The target was a VWFA domain-containing protein from Cyanophyceae, the cyanobacteria. Its binding site spanned helices and neighbouring strands, with a hydrophobic surface bordered by polar and charged side chains.

Target sequence: MQNSTSEPATVQLVLQPNTAELISTTEDLLHVFSRRVRPHHWVEISMISQQENPEILLSKQANRRSIQQLRSQLDPNPQTPELEPIPSSDTAIVAALQRFSDRVVATNGKHPIYFYVVTDGTSDPQAIAQLREISKTLTQYNLETAHLFVLGLNPKHRLSMAGGFAPIGDQVEFASNNYDEWVQLLRKF

The starting design was a helical minibinder of 63 residues: PRLSFLDALILAFLAGNDSYRAGFRYLRRRGFRVSDAFVERFDAADEEEREDLIDDFIAEARR

This is the structural model for those sequences.
């Protein structure tokens, strides 16, 4: 029997670490993320690559053991290994928005969604048009407790990103790779 | 290779992760030794045994 109470919240990360700057942001972000995860969060982490759809690397409800294991594995010293660059296409943001849309449909307002896309926003014009079309379609669903965050955004792409997300602009917040900007948004889950 | 924060996150949640095969593919791409024998043992194990296998994997990776 499915439990439909609102205690769980979904926290999803969609990562695009295809540049040194995004790798650095992603590593800092994962550090903050690991300290905020609570029991009862449903955690999903996926990776944007050259493949058509993001690869889901992790999808599980967190529990006390998983959080303890994660914290026991983290090195408090700054000698953490680097994340390796993963190439991806200029349509990566479209795949991320499709993932968000799928989650909104599947959840259907039953609990909050905190959906984080880590990207610099590099997109071709066709991708921006696709974002706008998906965003328009999303307005037909219950978005009350669904939140989309774009973190690591290069400021030169802010206008185009805002244009693509315009139909759901009330549900989307943007932050650059500046730590103080993105950390405030990450802390909302 | 050395464990990144993402590697550590994947490993910490792997035992109950429905996408664990994708997690192993990622770890192989990272350069970690994930043998077919290890995957077979993981496939056959219950969640508690899987957690122990993951602890062993992490200990080996940090050597």
């Amino acid at each position: 029997m499915q439990n439909s109470t609102s205690e769980p919240a979904t926290v999803q990360l969609v990562l695009q670490p295809n540049t040194a700057e995004l790798i650095s942001t992603t590593e800092d972000l994962l550090h903050v993320f690991s300290r905020r995860v609570r029991p009862h969060h449903w955690v999903e982490i996926s990776m944007i690559s050259q493949q058509e759809n993001p690869e889901i690397l992790l999808s599980k409800q967190a529990n006390r053991r998983s959080i303890q294991q994660l914290r026991s594995q983290l090195d408090p010293n700054p000698q953490t290994p680097e994340l390796e660059p993963i190439p991806s296409s200029d349509t990566a943001i479209v795949a991320a928005l499709q993932r968000f849309s799928d989650r909104v449909v599947a959840t259907n307002g039953k609990h909050p969604i905190y959906f984080y896309v880590v990207t610099d926003g590099t997109s071709d014009p066709q991708a921006i048009a696709q974002l706008r079309e998906i965003s328009k379609t999303l307005t037909q669903y219950n978005l009350e407790t669904a939140h989309l965050f774009v973190l690591g955004l290069n400021p030169k792409h802010r206008l185009s990103m805002a244009g693509g997300f315009a139909p759901i602009g009330d549900q989307v917040e943007f932050a650059s790779n500046n730590y103080d900007e993105w950390v405030q948004l990450l802390r909302k889950f | 290779p050395r464990l990144s924060f993402l590697d550590a996150l994947i490993l910490a949640f792997l035992a109950g992760n429905d996408s664990y095969r994708a997690g192993f593919r990622y770890l192989r791409r990272r350069g970690f030794r994930v043998s077919d024998a290890f995957v077979e043992r993981f496939d056959a194990a219950d969640e508690e045994e899987r957690e122990d296998l993951i602890d062993d994997f992490i200990a080996e990776a940090r050597r």

Each variant was made from the running best and compared with it. All structures and binding outcomes described here were predicted by a model, and none was measured.

## Variant 1: Tyr26 and Glu51

The binder received glutamine in place of Tyr26, which lay against target Leu57, and lysine in place of Glu51, which formed a salt bridge with target Arg65. This variant ranked lower than the start, and the model could not place it reliably. Lysine probably repelled Arg65, and glutamine offered less hydrophobic surface than tyrosine, but either substitution could have been responsible.

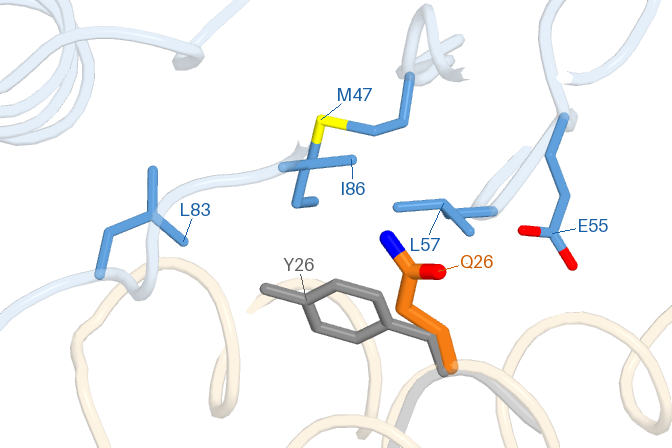
Glutamine in place of binder Tyr26, laid onto the earlier pose near target Met47, Glu55 and Leu57, with the old side chain gray, the new one orange and target residues blue. In every panel, a dashed line is a polar contact in that particular model; the text counts only contacts that most of the models share.

## Variant 2: Arg2 and Arg62

Tyrosine in place of Arg2 came with valine in place of Arg62. At opposite ends of the binder, Arg2 had grazed target Gln79 and Pro81, while Arg62 had touched target Gln73 and hydrogen-bonded to its backbone. The ranking hardly moved, and neither substitution was kept. Tyrosine rested on target Gln79 and valine found no lasting partner, suggesting that the arginine contacts were dispensable.

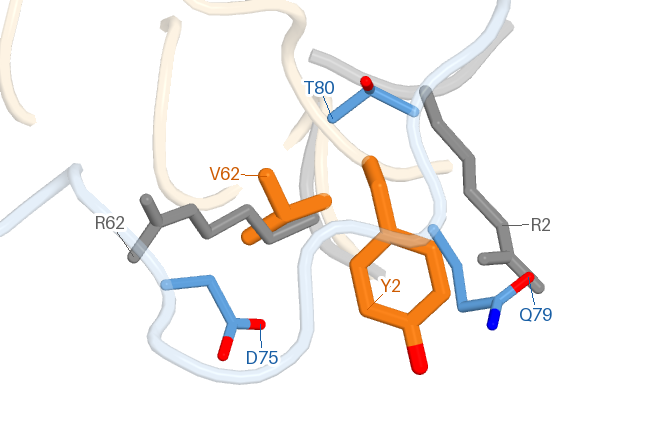
Tyrosine and valine in place of binder Arg2 and Arg62, with the old binder laid onto the new pose and target Asp75, Gln79 and Thr80 drawn.

## Variant 3: Asn17

Leucine went in place of Asn17, a binder loop residue that hydrogen-bonded to the backbone of target Leu57 and Ser59 and touched Leu58 between them. The result was inferior by the score, with no dependable pose. A leucine side chain cannot form hydrogen bonds, so it likely left that stretch of target backbone without a polar partner.

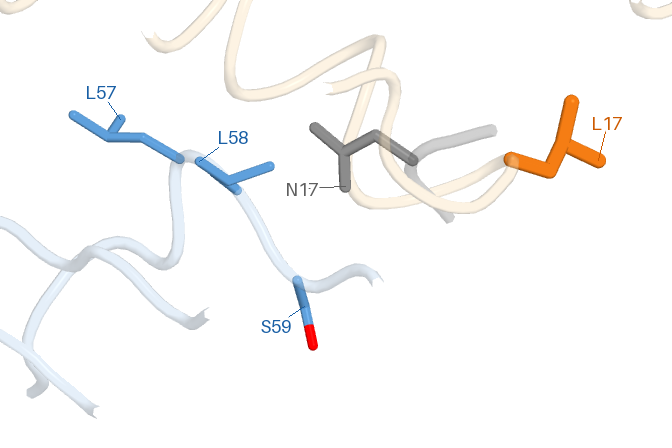
Leucine in place of binder Asn17, laid onto the earlier pose beside target Leu57, Leu58 and Ser59.

## Variant 4: Ile10 and Gly16

The binder's first helix took valine in place of Ile10, which contacted target Leu57, and serine in place of Gly16, which brushed target Lys60. The pair ranked lower, and its position on the target was uncertain. Valine may have fallen short of Leu57, or serine may have strained the end of the helix, where glycine often eases a turn.

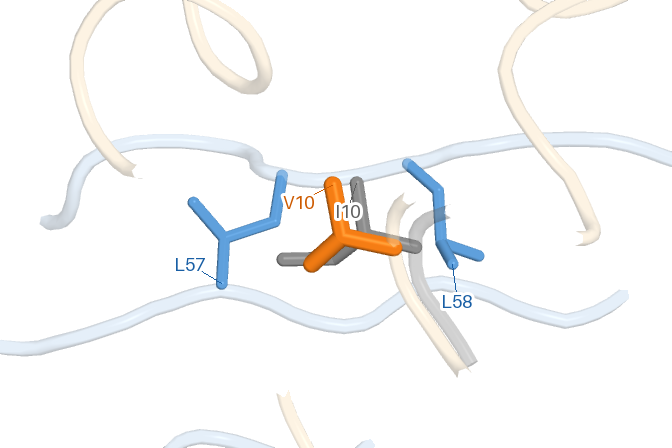
Valine in place of binder Ile10, with target Leu57 and Leu58.

## Variant 5: Gly16 and Ala22

This variant had alanine in place of Gly16 and threonine in place of Ala22. Both original residues made only glancing contact, the glycine with target Lys60 and the alanine with target Glu55 through Leu57. It proved inferior by the score, and no clear binding mode emerged. Both variants that removed binder Gly16 suffered, hinting that a side chain fitted poorly there, although neither tested that position alone.

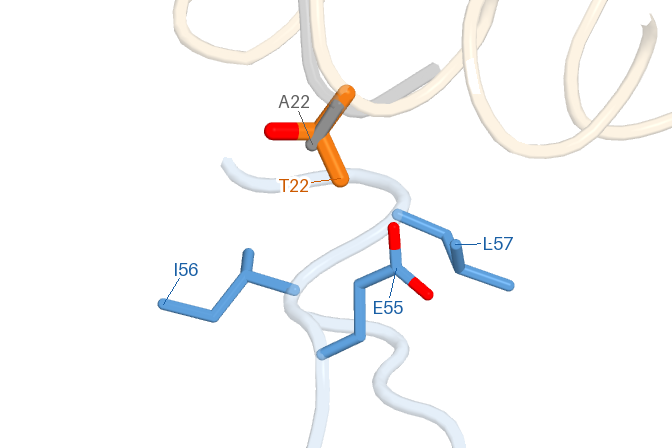
Threonine in place of binder Ala22, with target Glu55, Ile56 and Leu57.

## Variant 6: Asn17 and Glu51

Two binder side chains were shortened: serine in place of Asn17, which bonded to the target's strand backbone, and aspartate in place of Glu51, the partner of target Arg65. The variant ranked higher and became the running best.

Serine kept the hydrogen bond to target Ser59, and aspartate kept the salt bridge. Binder Phe5 gained contacts with target Ser34 and Leu70, while target Gln73 traded binder Ile58 and Arg62 for binder Ala8. The shorter residues may have let the binder settle differently with its polar anchors intact, but their contributions could not be separated.

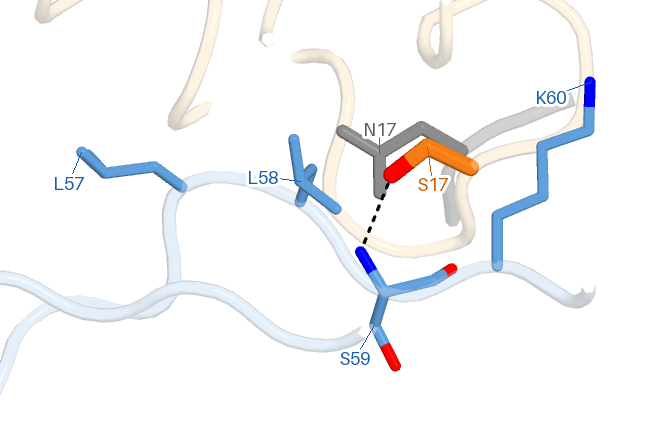
Serine in place of binder Asn17, beside target Leu57 through Lys60.

## Variant 7: Ser19 and Glu47

Glycine in place of Ser19 altered a binder loop residue resting on target Ile56 and Leu58, and aspartate in place of Glu47 shortened the salt-bridge partner of target Lys60. Together they ranked lower, leaving the pose unresolved. A floppier loop and an acid with too little reach were both plausible causes.

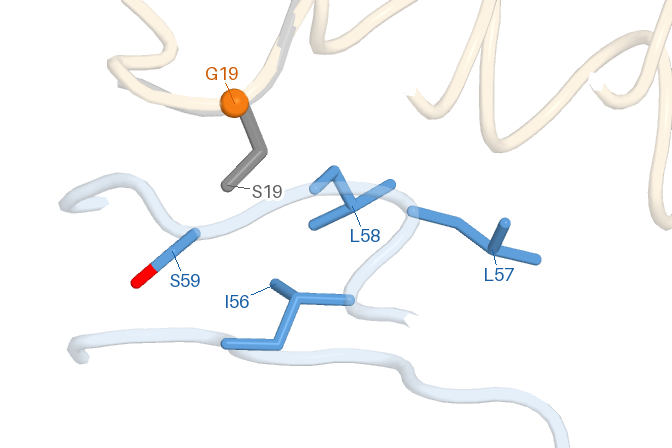
Glycine in place of binder Ser19, beside target Ile56 through Ser59.

## Variant 8: Ala12

The only substitution was glycine in place of Ala12, which sat in the binder's first helix against target Gln69 and Leu70. It was far inferior by the score, and the binder could not be positioned with confidence. Removing the methyl group probably cost both close packing and helix stability.

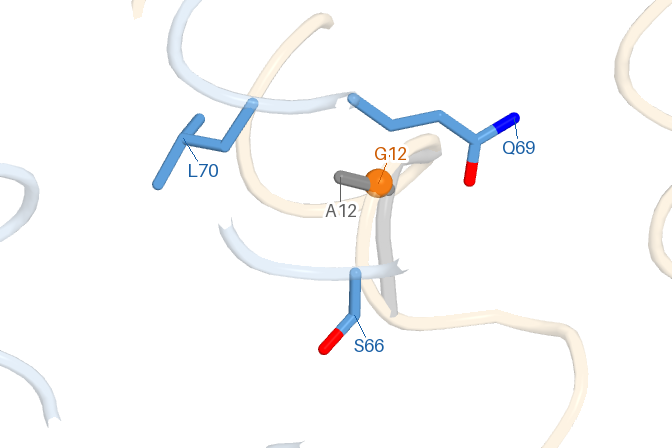
Glycine in place of binder Ala12, with target Ser66, Gln69 and Leu70.

## Variant 9: Asp7

Glutamate went in place of Asp7, a residue in the binder's first helix with no persistent target contact. The variant ranked about level with the running best and was not retained. Some contacts shifted elsewhere, but glutamate also stayed clear of the target, as expected for a conservative substitution outside the interface.

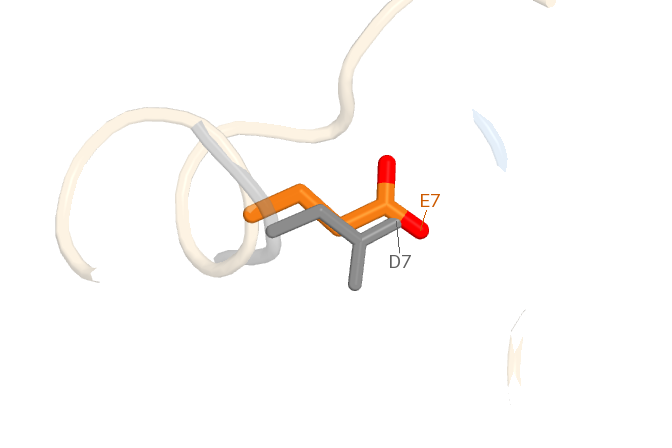
Glutamate in place of binder Asp7, with no target residue near enough to draw.

## Variant 10: Asp51 and Ala61

The binder's fourth helix received glutamate in place of Asp51, opposite target Arg65, and isoleucine in place of Ala61, which had no regular target partner. This combination was superior by the score and became the running best.

The restored glutamate kept the salt bridge and added a hydrogen bond from its backbone to target Arg65. Binder Ile58 regained target Gln73, although binder Glu47 lost its bridge to target Lys60. The new isoleucine stayed off the target, so any benefit from it was presumably indirect. With each acid now part of an improvement, charge may have mattered more than length at binder position 51.

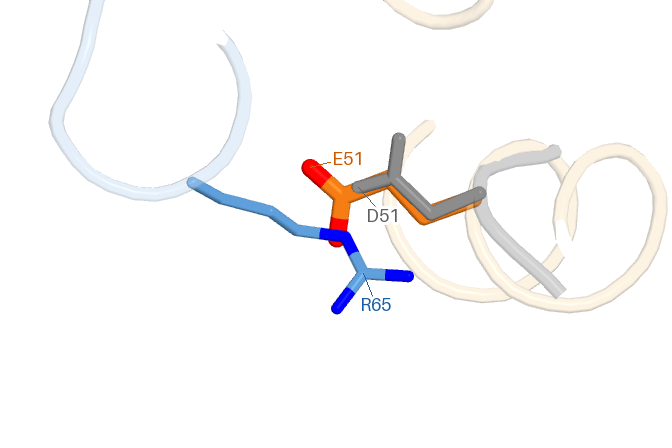
Glutamate in place of binder Asp51, with target Arg65.

## Variant 11: Ala12 and Ser17

Phenylalanine in place of Ala12, against target Gln69 and Leu70, accompanied isoleucine in place of Ser17, which bonded to the backbone of target Ser59. The variant ranked far lower and yielded no trustworthy pose. The ring may have overfilled a tight space, while isoleucine, like leucine earlier, could not supply the loop's side-chain hydrogen bond.

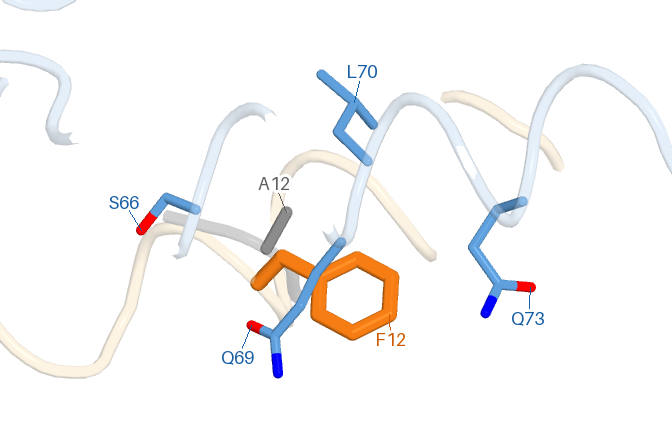
Phenylalanine in place of binder Ala12, with target Ser66, Gln69, Leu70 and Gln73.

## Variant 12: Ala8 and Glu51

Here the binder had phenylalanine in place of Ala8, which touched target Gln73, and tyrosine in place of Glu51, which paired with target Arg65. By the score, it was inferior. Phenylalanine still met Gln73, and tyrosine lay against Arg65 and made hydrogen bonds with target Ser66 and Gln69. These additions perhaps failed to repay the lost salt bridge and lost packing elsewhere, including that of binder Phe13 on target Val43.

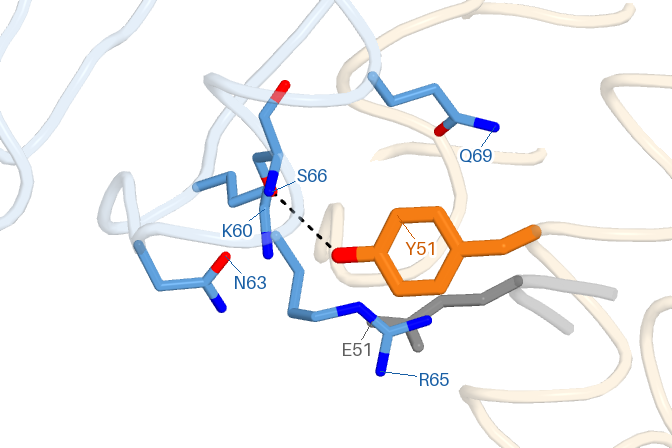
Tyrosine in place of binder Glu51, near target Arg65, Ser66 and Gln69.

## Variant 13: Leu3 and Arg30

Serine went in place of binder Leu3, which skimmed target Gln73, and proline in place of binder Arg30, which leaned on target Leu83. This design ranked far lower, with no reliable placement. Proline lacks the backbone hydrogen a helix needs and may have distorted the binder's second helix, though a cost from serine could not be excluded.

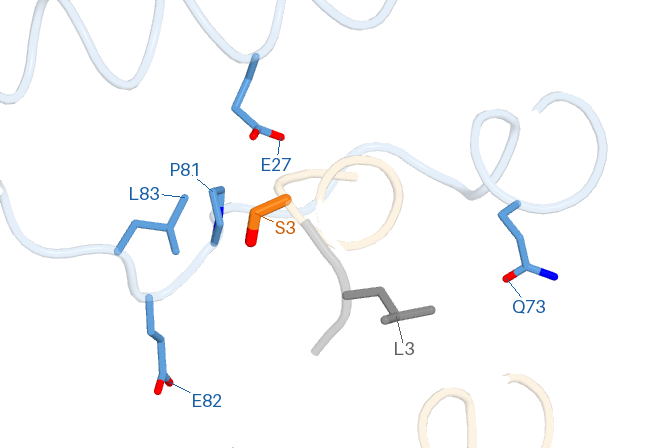
Serine in place of binder Leu3, laid onto the earlier pose near target Glu27, Gln73 and Pro81 through Leu83.

## Variant 14: Tyr26 and Ile58

Methionine in place of Tyr26 was paired with asparagine in place of Ile58. The tyrosine had covered target Met47 and Leu57, and the isoleucine target Gln69 and Gln73. The outcome was far inferior by the score. Methionine kept the tyrosine's partners, but asparagine scarcely reached Gln73, and binder Leu6 and Ile10 lost target Leu15 and Leu57, respectively. Losing either the ring or the branched hydrophobic side chain may have unsettled the binder's helices.

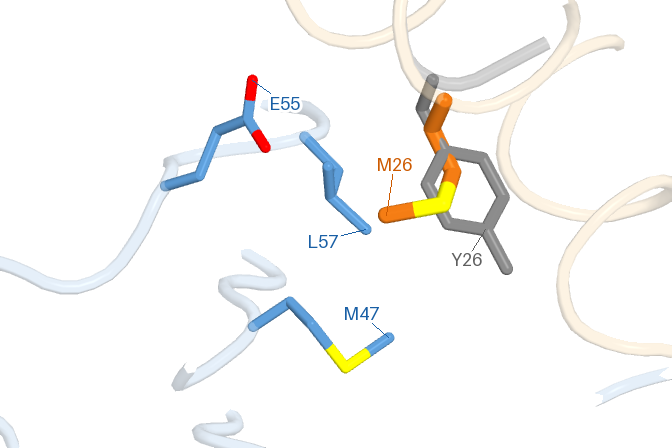
Methionine in place of binder Tyr26, with target Met47, Glu55 and Leu57.

## Variant 15: Phe13 and Gly23

The binder took leucine in place of Phe13, which nestled among target Val43, Leu58, Lys60, Ala62 and Ser66, and serine in place of Gly23, which grazed target Leu57. It ranked far lower than the running best. Leucine no longer reached Val43 or Ala62, while serine gained a hydrogen bond to the Leu57 backbone. An underfilled pocket was a likely cause, although serine might also have crowded its neighbours.

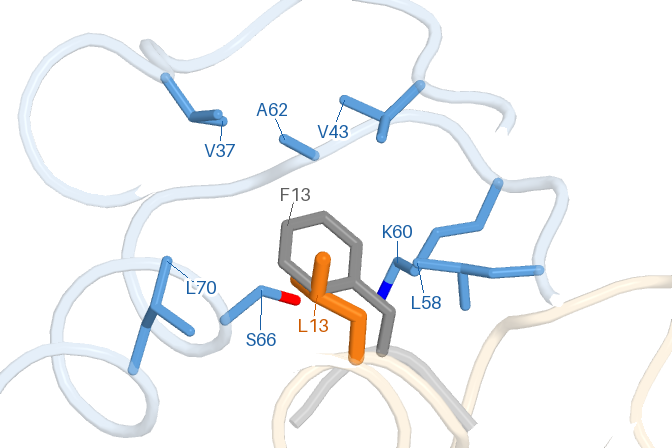
Leucine in place of binder Phe13, among target Val43, Leu58, Lys60, Ala62 and Ser66.

## Variant 16: Leu9

Alanine went in place of binder Leu9, which lay against target Phe33, Ile45, Leu58 and Leu70. The score was essentially unchanged, and leucine stayed. Alanine made only faint contact with this hydrophobic patch. New hydrogen bonds, from binder Leu6 to target Glu27 and binder Arg62 to target Gln73, may have compensated, but the contacts did not clearly explain such tolerance.

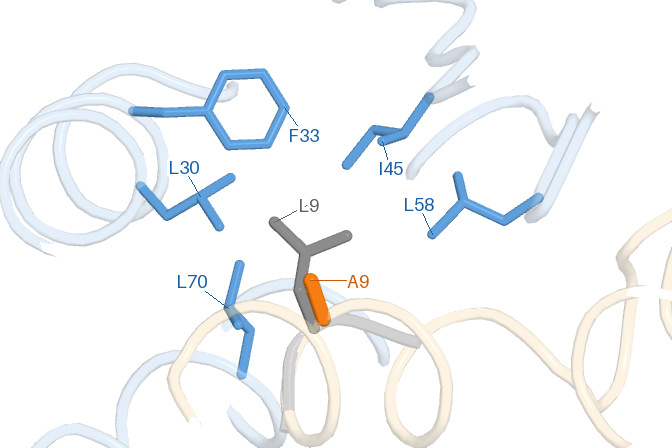
Alanine in place of binder Leu9, with target Leu30, Phe33, Ile45, Leu58 and Leu70.

## Variant 17: Ala12 and Asp18

Glutamine in place of Ala12, beside target Gln69 and Leu70, came with threonine in place of Asp18, whose backbone bonded to that of target Ser59. The variant ranked lower. Glutamine added hydrogen bonds with target Ser66 and Gln73, and the loop made further bonds to the target backbone. However, binder Ala8 lost target Gln73 and binder Phe13 lost target Val43, so the longer side chain may have nudged the first helix out of its seat.

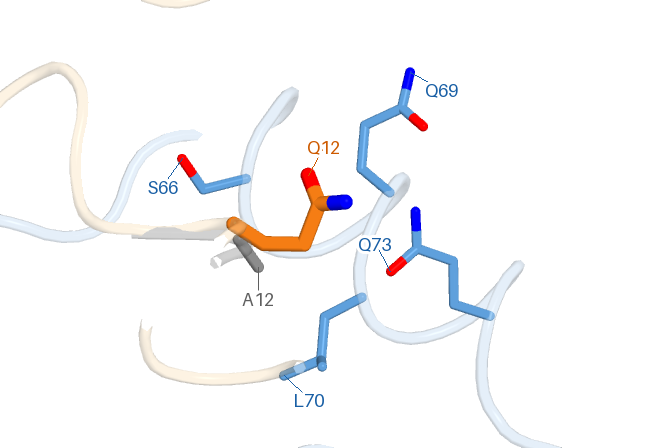
Glutamine in place of binder Ala12, with target Ser66, Gln69, Leu70 and Gln73.

## Variant 18: Phe5

Asparagine went in place of Phe5, near the start of the binder's first helix, where the ring touched target Glu27, Leu30, His31 and Leu74. The substitution was superior by the score and was kept. Asparagine retained the Leu74 contact and added hydrogen bonds to the backbone of target Glu27 and Asp75. Binder Glu47 also recovered its salt bridge with target Lys60. With backbone groups available, this edge of the site apparently suited a compact polar residue better than a large ring.

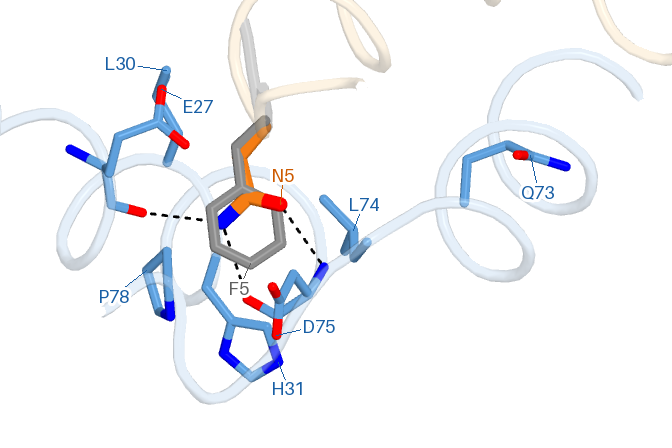
Asparagine in place of binder Phe5, near target Glu27, Leu30, His31, Leu74 and Asp75.

## The resulting design

Variant 18 was the overall best and ranked far higher than the start, with a confidently predicted interface. It carried asparagine in place of Phe5, serine in place of Asn17 and isoleucine in place of Ala61.

Final sequence: PRLSNLDALILAFLAGSDSYRAGFRYLRRRGFRVSDAFVERFDAADEEEREDLIDDFIAEIRR

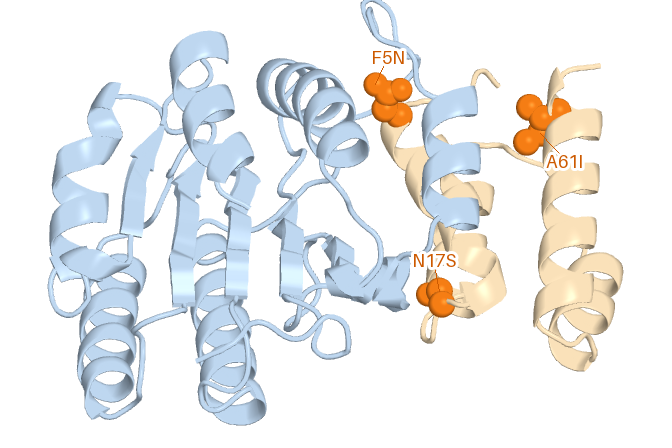
The whole final complex, with the target pale blue, the binder pale orange and side chains that differ from the start shown as orange spheres.

## What the target wanted

The predictions favored a first helix laid across the target's hydrophobic surface, with binder Ala12 fitted against target Leu70 and binder Phe13 filling the pocket around target Leu58 and Ala62. Binder Leu6, Leu9 and Ile10 lined the same face, although Leu9 tolerated alanine. Binder Tyr26 and Ile58 added packing from other helices, but were only tested in paired substitutions.

Around that core, the predictions favored small polar residues that could bond to the target's backbone, namely asparagine at binder position 5 and serine at 17. They also favored complementary charges, with an acid at binder position 51 facing target Arg65. In the best model, binder Asp55 shared that arginine, binder Glu47 met target Lys60, and binder Arg25 and Arg29 met target Glu55.

The clearest things to avoid in the binder were glycine at position 12 and a hydrophobic side chain at 17. Paired substitutions also argued, less firmly, against bulk at 12, a smaller residue at 13, replacing Gly16, glycine at 19, proline at 30 and losing the negative charge at 51.